Client: The target is a helix-turn-helix transcriptional regulator from Vibrio parahaemolyticus, and the starting binder is an antibody Fv with a heavy chain (HC) and a light chain (LC).
Target sequence: MELSKPTKLLATGKVLELLGVSRSSLDKLGQDGKFPKPLRVVKNRNSWPDSEVRMMILVFSSDASDDVIKSKVKEIEEARKGLI
Starting binder, HC then LC: VH: DVQLQESGPSLVKPSQTLSLTCSVTGDSITSDDWSWIRKFPGNRLEYMGYVFESGSAYYNPSLKSRISITRDTSKNQYYLDLNSVTTEDTATYYCANDELDYWGQGTLVTVSA VL: DIVLTQSPATLSVTPGNSVSLSCRASQSVFVFLHWYQQKSHESPRLLIKFAKMLESGIPSRFSGSGSGTDFTLSINSVETEDFGMYFCQQDQLLPYTFGGGTKLEIK

A model of the two together, with the target as the first chain:
């Protein structure tokens, strides 16, 4: 396990910017299980670990099928439990 | 609409500490991580390190214990200190955000006796 | 450290012609390779992020391709404002590193 870069939490606006998508598109990806659910570390504010967003960028860039995308999302969300 | 501006001396003598300030406007420095990058004569770019939202920092191992990056959230500024400089530290210094999509104008620092 | 090798070092082109610039990484950076333009006396300007994604406000004549270790920046129909330095940069592993640059100049 490498600890050279702490995980940075990204707000919705930054995630939209990095993905190059609209708010409605991000919401649809989430609804379809194609993007990890946000963390709510602060009440009423969605955030995502930078590492997860970067992993999804990699997956989207790889021509992955919807099934592969959804499987990766489940893997990412399960891995969050190990960060406690 | 984030804007970054470097400030500090343009001339530093060998063995002294190079100290620079980056002033950030248009956003709070607590909303991102902030970096220093330098460009040597001959167009070589080097990533120096960044300061986290928490105030902790990452430093490029190439700079070892010579570098310190700190911040002052009340002034919305973050800082570079580079100790024991030599003429090889002559470069244009840039502040930037962590993703390197917002950059300051750069400031040339010459290390000369 | 991941070494990024850019080629050619200098590329002379007549405006209106198309060019391709190469960046090769010493180990895989997946898609975490970004392209910057830097003109004299200016700071670097992000052109392409994540190998292929055109940054907002960048003309569509710029495009990027590649993944892993072999990346290309293409400029279709070079315009006079495109002359300057081009750098690739990886953020897969710390420390982040930059290529040595390609100078695009008028032929």
């Amino acid at each position: 396990m490498e600890l050279s870069k702490p995980t940075k939490l990204l707000a919705t606006g930054k995630v939209l910017e990095l993905l190059g998508v609209s708010r409605s598109s991000l919401d649809k990806l989430g609804q379809d299980g194609k993007f990890p659910k946000p963390l709510r570390v602060v009440k009423n504010r969605n955030s995502w670990p930078d590492s997860e967003v970067r992993m999804m960028i990699l997956v989207f860039s790889s021509d992955a099928s919807d099934d592969v995308i959804k499987s990766k999302v489940k893997e990412i969300e399960e891995a969050r439990k190990g960060l406690i | 609409d984030v804007q970054l501006q470097e400030s500090g001396p343009s001339l530093v003598k060998p063995s002294q500490t190079l100290s620079l300030t980056c002033s950030v406007t248009g956003d709070s420095i607590t909303s991102d991580d902030w970096s220093w990058i330098r460009k040597f004569p001959g167009n070589r770019l080097e990533y120096m390190g960044y300061v986290f939202e928490s105030g902790s920092a990452y430093y490029n191992p190439s700079l070892k214990s010579r570098i310190s990056i700190t911040r002052d959230t009340s002034k919305n500024q973050y800082y570079l200190d580079l100790n024991s400089v030599t003429t090889e530290d002559t470069a244009t210094y840039y502040c930037a955000n962590d993703e390197l999509d917002y950059w300051g104008q750069g400031t040339l620092v010459t290390v000369s006796a | 450290d991941i070494v990024l090798t850019q080629s050619p070092a200098t590329l002379s082109v007549t405006p209106g012609n198309s060019v391709s610039l190469s960046c090769r990484a010493s180990q895989s950076v997946f898609v975490f390779l970004h392209w910057y333009q830097q003109k004299s006396h200016e700071s670097p300007r992000l052109l392409i992020k994540f190998a292929k994604m055109l940054e907002s406000g960048i003309p569509s004549r710029f495009s990027g391709s590649g993944s892993g270790t072999d990346f290309t920046l293409s400029i279709n129909s070079v315009e006079t404002e495109d002359f300057g330095m081009y750098f690739c940069q990886q953020d897969q592993l710390l420390p982040y590193t930059f290529g040595g640059g390609t100078k695009l100049e008028i032929k």

Consultant: Structures and outcomes here are all computed, none measured, so read every effect on binding as a prediction from models.

Client: Trial 1 is HC F52->Q, counting residues sequentially along each chain. What does F52 do beforehand?

Consultant: HC F52 sits in CDR-H2, where its aromatic ring rests against target P6, in the loop near the target's N-terminus. The mutation is predicted to strengthen binding, so HC Q52 is carried into the parent sequence. The new side chain only grazes P6, and elsewhere LC Y96 loses its hydrogen bond to target K5. Those contacts don't explain the gain. One possible reason is that a polar side chain sits more easily than an exposed ring beside this lysine-containing loop.

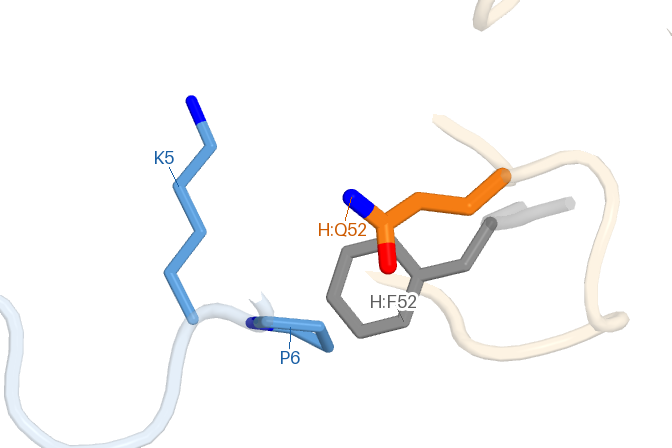
Close-up of HC F52->Q, with the old side chain in gray, the new one in orange, and target residues K5 and P6 in blue. The close-ups each come from a single predicted structure, whose polar contacts are dashed; only those that persist from model to model count as bonds in the text.

Client: Trial 2 moves to CDR-H1 with HC D32->T. What is at stake there?

Consultant: HC D32 forms a salt bridge with target K8, pairing a negative side chain with a positive one. Replacing it is predicted to weaken binding, and the parent sequence keeps D32. T32 has only slight contact with K8. The neighboring HC D33 picks up a salt bridge to K8, and LC F30 now reaches target M1, but HC E99 loses its own salt bridge to K8. The likely reason for the drop is that threonine has no charge to offer the lysine.

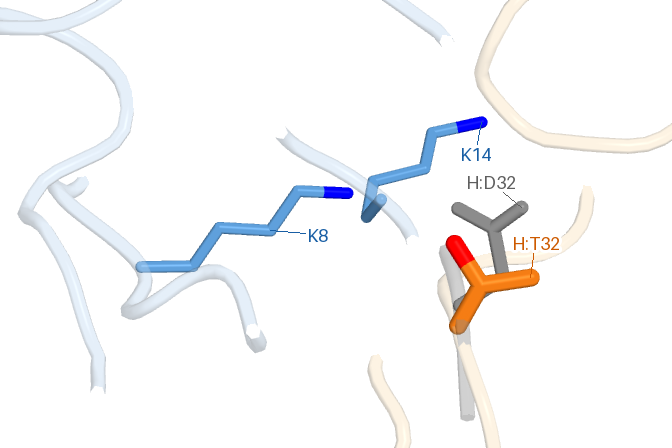
Close-up of HC D32->T with target residues K8 and K14.

Client: Trial 3 is on the other chain: LC D91->S, in CDR-L3. What does the aspartate hold?

Consultant: LC D91 contacts target R54 twice, through a salt bridge from its side chain and a hydrogen bond from its backbone. With serine, the design ranks lower in the predictions, and D91 stays. The backbone hydrogen bond survives, but the salt bridge is gone. Three contacts appear elsewhere: HC D33 with target K8, HC E99 against target L18, and LC Y96 with target K5. They don't appear to make up the difference, probably because R54 is left without its charge partner.

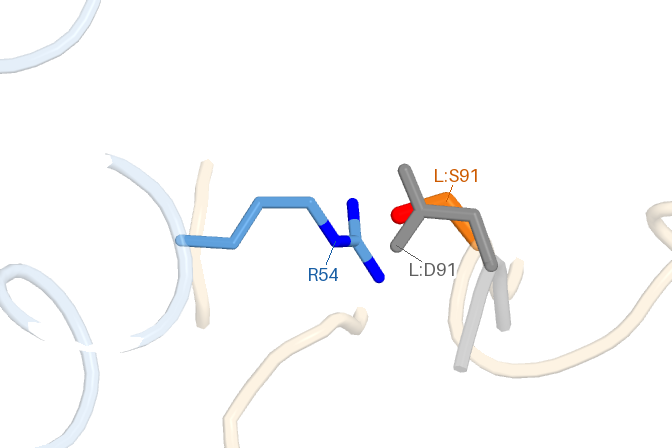
Close-up of LC D91->S with target residue R54.

Client: Trial 4 is HC E99->Y, in CDR-H3. What does the glutamate touch in the current parent sequence?

Consultant: HC E99 makes salt bridges to target K8 and K14 and also lies against K14. Despite the loss of those charge pairs, the mutation is predicted to stabilize the complex by a large margin, and Y99 joins Q52 in the parent sequence. The tyrosine packs against target K14 and L18 and hydrogen-bonds to target D50. A plausible reading is that this spot rewards a side chain with both a nonpolar ring for L18 and a polar group for D50.

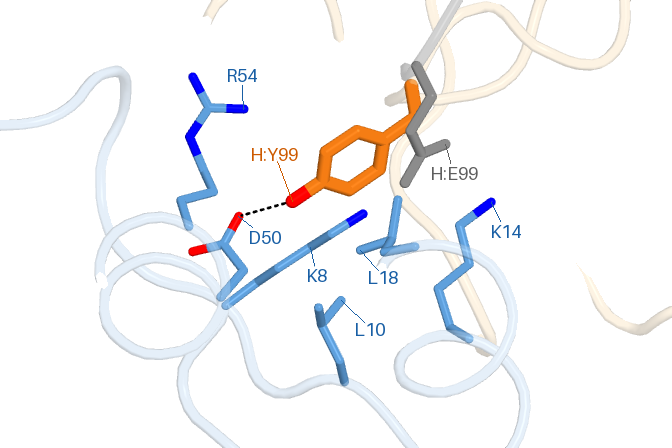
Close-up of HC E99->Y with target residues K8, L10, K14, L18, D50 and R54.

Client: Trial 5 stays in CDR-H3 with HC Y102->T. Does Y102 do much?

Consultant: Very little: HC Y102 has only marginal contact with target E17. The mutation is predicted to be harmless, leaving the ranking about where it was, and it is not carried forward. T102 has no steady contact with the target at all. That fits a position at the edge of the interface, where there is little to lose.

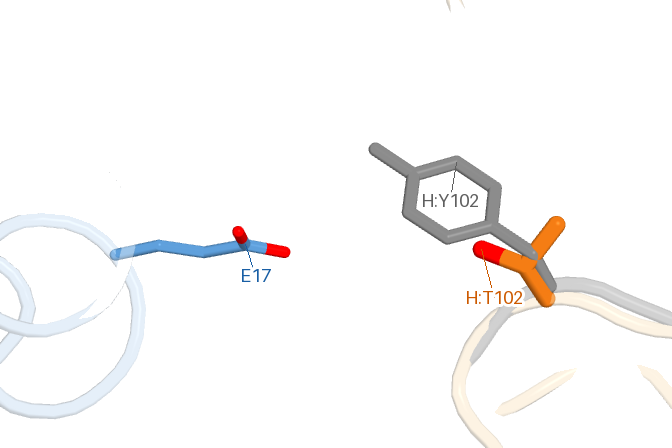
Close-up of HC Y102->T with target residue E17.

Client: Trial 6 goes to CDR-L1 with LC F30->V. What is the phenylalanine's role?

Consultant: LC F30 packs against target L58, one nonpolar side chain on another. The valine version is predicted to be harmful, though not drastically so, and F30 remains. V30 still meets L58, so the list of contacts alone doesn't show what is lost. Valine is much smaller than phenylalanine, however, and probably covers less of the leucine.

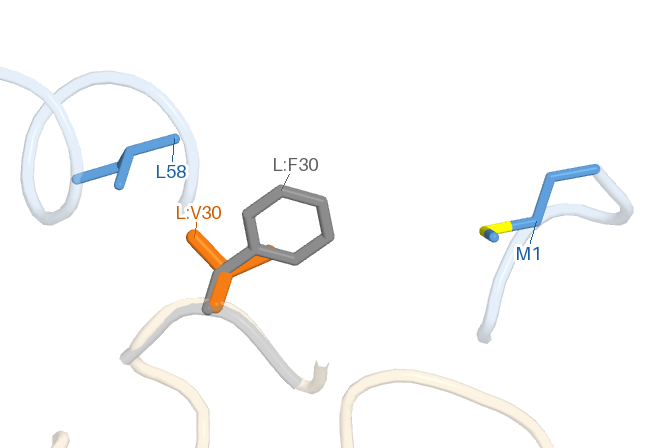
Close-up of LC F30->V with target residues M1 and L58.

Client: Trial 7 tries leucine at the same place, LC F30->L. The starting contact is the same one, with target L58?

Consultant: Yes, the same packing on L58. Here the predictions show essentially no change, so the parent sequence keeps F30. L30 also packs on L58. Taken with the valine result, this suggests that the position needs nonpolar bulk more than it needs an aromatic ring.

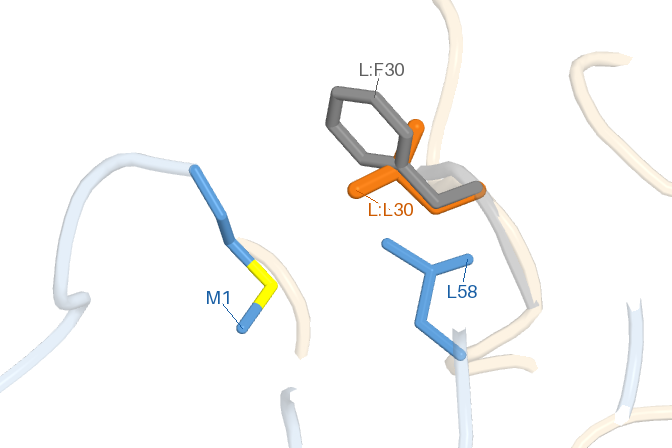
Close-up of LC F30->L with target residues M1 and L58.

Client: Trial 8 returns to CDR-H3 with HC Y99->D. What would the aspartate be replacing?

Consultant: It replaces a tyrosine that packs on target K14 and L18 and hydrogen-bonds to target D50. The mutation is predicted to destabilize the complex severely, and Y99 stays. D99 does gain a salt bridge with K14, but the packing and the bond to D50 are gone. Elsewhere, HC D33 loses its salt bridge to target K5, while HC D98 no longer sits uncomfortably close to D50, which has the same charge. The probable reason is that a short acidic side chain can neither cover L18 nor sit well near the acidic D50.

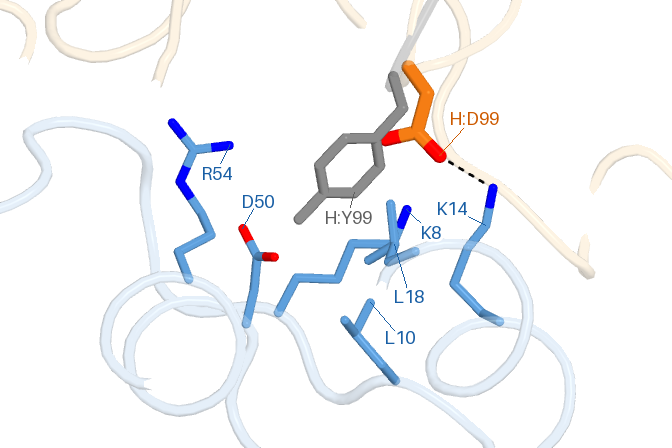
Close-up of HC Y99->D with target residues K8, L10, K14, L18, D50 and R54.

Client: Trial 9 keeps an aromatic ring there: HC Y99->W. The tyrosine's contacts are unchanged?

Consultant: They are: packing on target K14 and L18, and the hydrogen bond to D50. Tryptophan is expected to reduce affinity, by less than aspartate does, and the parent sequence stays as it is. W99 packs on K14, L18 and also R54, so it touches more side chains, yet it has no hydrogen bond to D50. That missing polar contact is the likeliest reason for the lower rank.

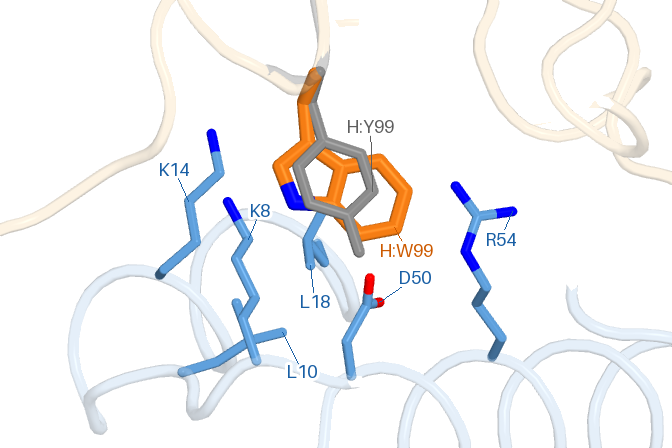
Close-up of HC Y99->W with target residues K8, L10, K14, L18, D50 and R54.

Client: Trial 10 is HC D33->V, in CDR-H1. What does D33 contribute?

Consultant: HC D33 has a salt bridge with target K5. Even so, its removal is predicted to be helpful, and V33 enters the parent sequence alongside Q52 and Y99. V33 makes only faint contact with target K8. HC Y50 and LC L94 both stop packing on K5, so several contacts are lost. One change points the other way: HC D98 is no longer crowded against the like-charged D50. Relief of that repulsion may contribute, but the contacts don't settle the matter.

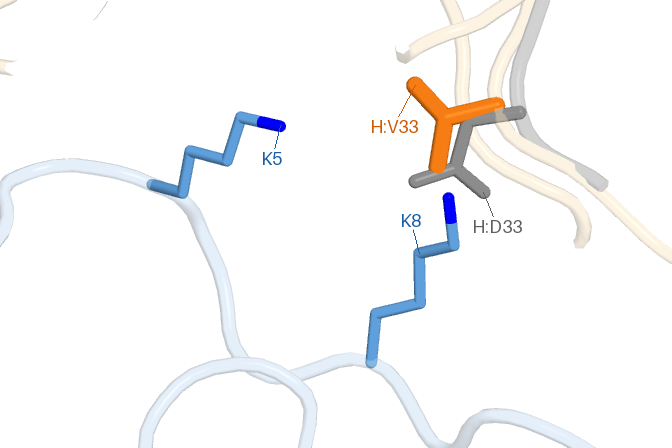
Close-up of HC D33->V with target residues K5 and K8.

Client: Trial 11 goes back to the neighboring residue with HC D32->N. Is the aspartate still paired with target K8?

Consultant: It is, through the same salt bridge. The asparagine version ranks lower in the predictions, so D32 is kept. N32 still hydrogen-bonds to K8, and HC D98 now lies against K8 as well. Asparagine is close to aspartate in size but carries no charge, so the charge itself is probably what matters. The threonine result at this position agrees.

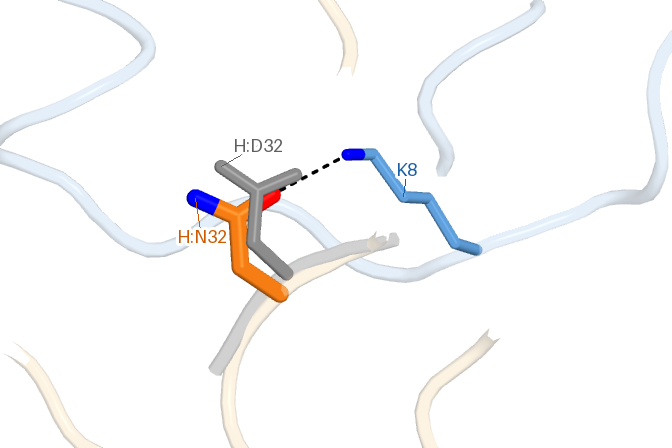
Close-up of HC D32->N with target residue K8.

Client: Trial 12 repeats LC D91->S, now with HC Y99 and V33 in the parent sequence. Have D91's contacts changed?

Consultant: They have grown. LC D91 now forms salt bridges with both target K5 and R54, and its backbone still hydrogen-bonds to R54. Serine is predicted to weaken binding, this time by a large margin, and the parent sequence holds on to D91. Only the backbone bond to R54 remains, and HC D98 again comes close to the like-charged D50. The heavier penalty is consistent with two positive partners being abandoned instead of one.

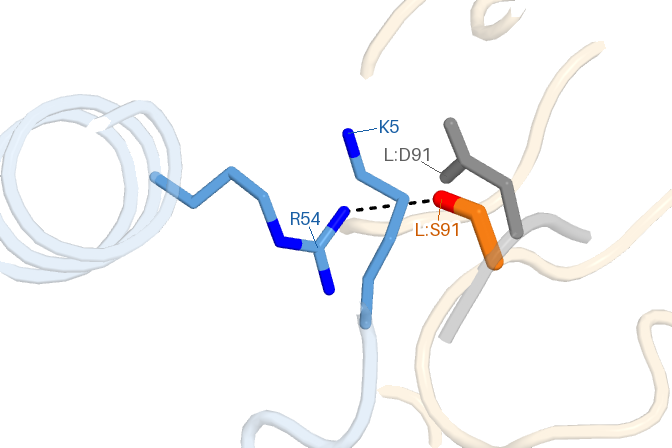
Close-up of LC D91->S with target residues K5 and R54.

Client: Trial 13 is LC M53->R, in CDR-L2. What does the methionine touch?

Consultant: LC M53 packs on target L19, a nonpolar contact. Arginine is predicted to be very harmful here, and M53 stays. On paper R53 looks well connected, since its side chain hydrogen-bonds to the backbone of target L18 and L19 and it still lies against L19. HC D98 also gains packing on target K8, while HC Y99 loses its packing on K14. The new bonds don't account for the fall. A reasonable inference is that a charged side chain is costly to place against leucine.

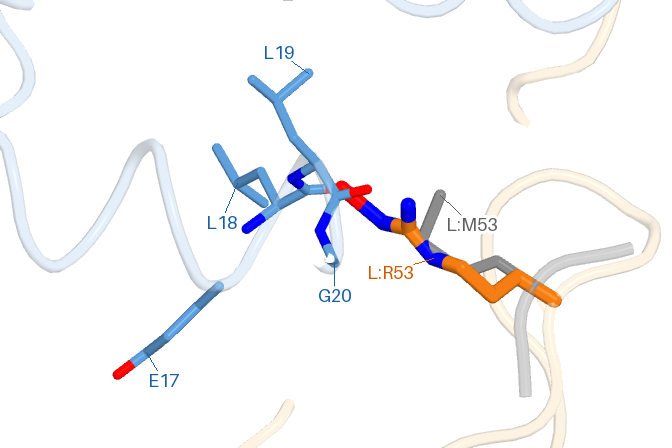
Close-up of LC M53->R with target residues E17, L18, L19 and G20.

Client: Trial 14 is HC Y99->E, which puts the original glutamate back beside Q52 and V33. What does the tyrosine hold at this stage?

Consultant: HC Y99 packs on target K14, L18 and D50, and hydrogen-bonds to D50. Restoring glutamate is predicted to destabilize the complex strongly, so the tyrosine is retained. E99 still packs on K14 and L18 and gains a salt bridge with K14, but it loses both contacts with D50. As with aspartate, an acid near D50 is probably a poor substitute for tyrosine's uncharged polar group, even with a lysine in reach.

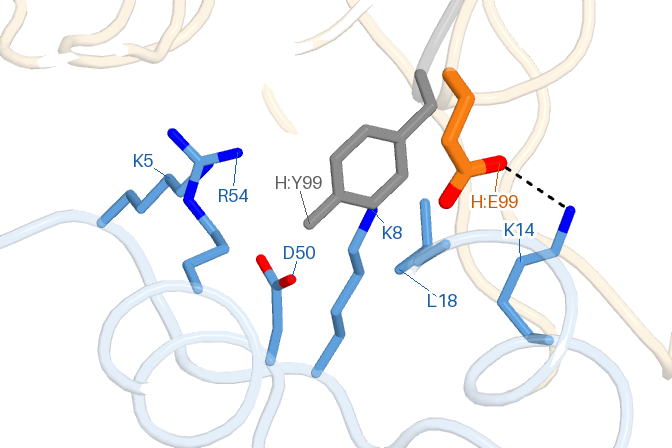
Close-up of HC Y99->E with target residues K5, K8, K14, L18, D50 and R54.

Client: Trial 15 is LC L93->F, in CDR-L3. Is L93 engaged with the target?

Consultant: Hardly: LC L93 makes only passing contact with target S4. The larger ring is predicted to be harmless but of no benefit, and L93 stays in the parent sequence. F93 does pack on target E2, while LC F30 loses its packing on target M1. The gain and the loss may simply cancel, and a ring against a charged glutamate is not an obviously favorable pairing.

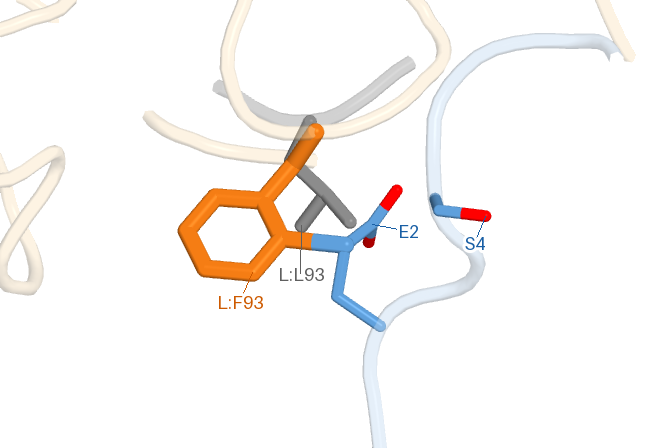
Close-up of LC L93->F with target residues E2 and S4.

Client: Trial 16 returns to CDR-L2 with LC M53->I, a nonpolar replacement. The methionine still rests on target L19?

Consultant: It does. Isoleucine is expected to reduce affinity, less severely than arginine, and M53 is kept. I53 makes only light contact with target L18, L19 and G20. HC D98 gains packing on target K8, and LC F30 loses its packing on M1. Isoleucine is nonpolar too, but its side chain is shorter and branched, so it probably fills the space against L19 less well.

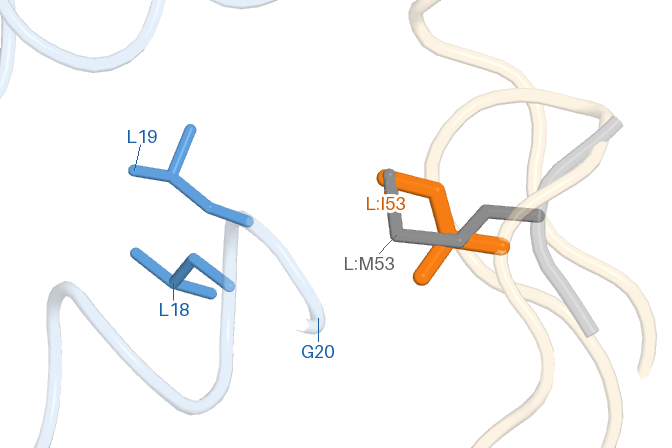
Close-up of LC M53->I with target residues L18, L19 and G20.

Client: Trial 17 is LC V31->H, in CDR-L1. What does the valine do?

Consultant: LC V31 packs on target L58, beside the contact made by LC F30. Histidine is predicted to weaken binding greatly, and V31 remains. The model doesn't place H31 reliably, so its new contacts can't be read. What can be said is that a small nonpolar side chain gives way to a larger, more polar one next to a leucine, which is a likely mismatch.

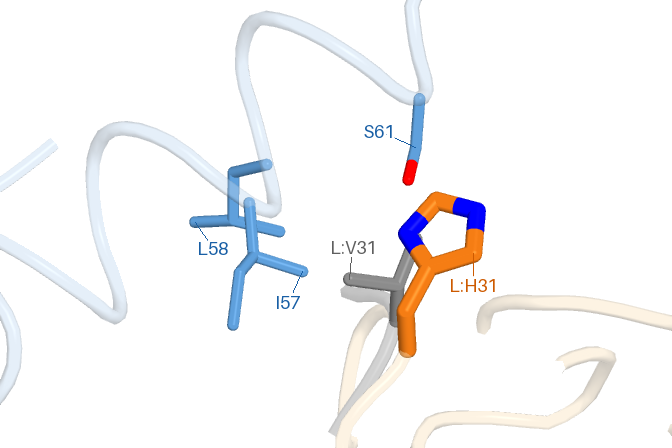
Close-up of LC V31->H with target residues I57, L58 and S61.

Client: Trial 18 is HC Y50->V, in CDR-H2. Where does Y50 sit now?

Consultant: HC Y50 packs on target P6. Valine ranks lower in the predictions, so the tyrosine stays. V50 just brushes P6, and HC D98 is again close to the like-charged D50. Valine lacks the broad aromatic face that tyrosine can lay against proline, which is probably the main loss.

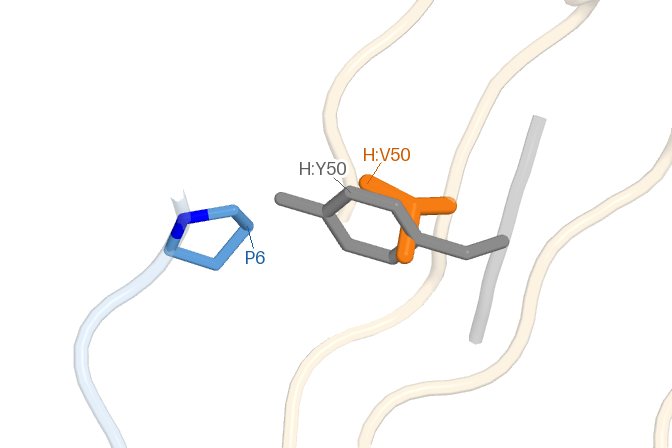
Close-up of HC Y50->V with target residue P6.

Client: Which design stands as the overall best, then?

Consultant: The parent sequence carrying HC F52->Q, E99->Y and D33->V, with the light chain unchanged. It is predicted to rank far above the starting design, and E99->Y is the largest single step.
Best design, HC then LC: VH: DVQLQESGPSLVKPSQTLSLTCSVTGDSITSDVWSWIRKFPGNRLEYMGYVQESGSAYYNPSLKSRISITRDTSKNQYYLDLNSVTTEDTATYYCANDYLDYWGQGTLVTVSA VL: DIVLTQSPATLSVTPGNSVSLSCRASQSVFVFLHWYQQKSHESPRLLIKFAKMLESGIPSRFSGSGSGTDFTLSINSVETEDFGMYFCQQDQLLPYTFGGGTKLEIK

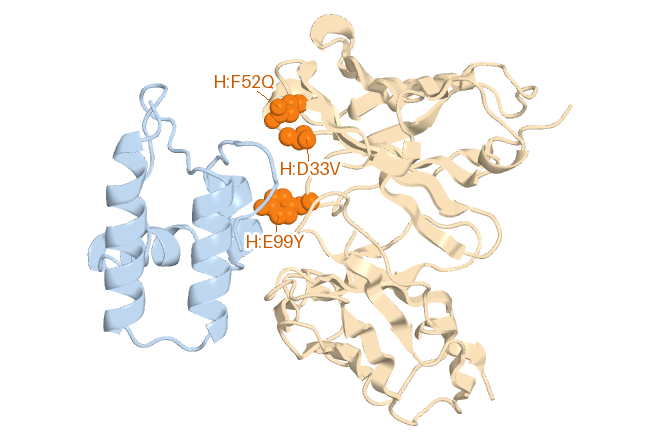
The whole final complex, with the target in pale blue, the binder in pale orange, and the side chains that differ from the start shown as orange spheres.

Client: What does this target want from a binder?

Consultant: The predictions favor matching charge at two places. Target K8 wants an acid at HC 32, since both neutral replacements are predicted to cost affinity. Target R54, joined by K5 in the later models, wants the acid at LC 91. But an acid is not useful everywhere near a lysine. At HC 99, aspartate and glutamate both reach K14 and still rank far below tyrosine, which covers L18 and bonds to D50. Tryptophan covers L18 without that bond and also ranks lower.

The light chain's job around L19 and L58 is mostly nonpolar. LC 53 favors methionine over shorter isoleucine and, more strongly, over charged arginine. LC 30 accepts phenylalanine or leucine but not the smaller valine, and LC 31 favors valine over histidine. On the heavy chain, Y50 suits P6 better than valine does.

Some lessons are less certain. Glutamine at HC 52 and valine at HC 33 are predicted to help while giving up contacts, so a longer contact list is not a reliable guide, and the reasons remain open. HC 102 and LC 93 seem tolerant, at least of the one change tried at each. HC D98 and D101, and LC F32, K49, F50, L94 and Y96, also touch the target in the final model, but no mutation tests them, so their importance is unknown.

What to avoid, on these predictions, is removing the acids that face K8 and R54, placing an acid at HC 99 near D50, and putting charged or poorly fitting side chains against the target's leucines.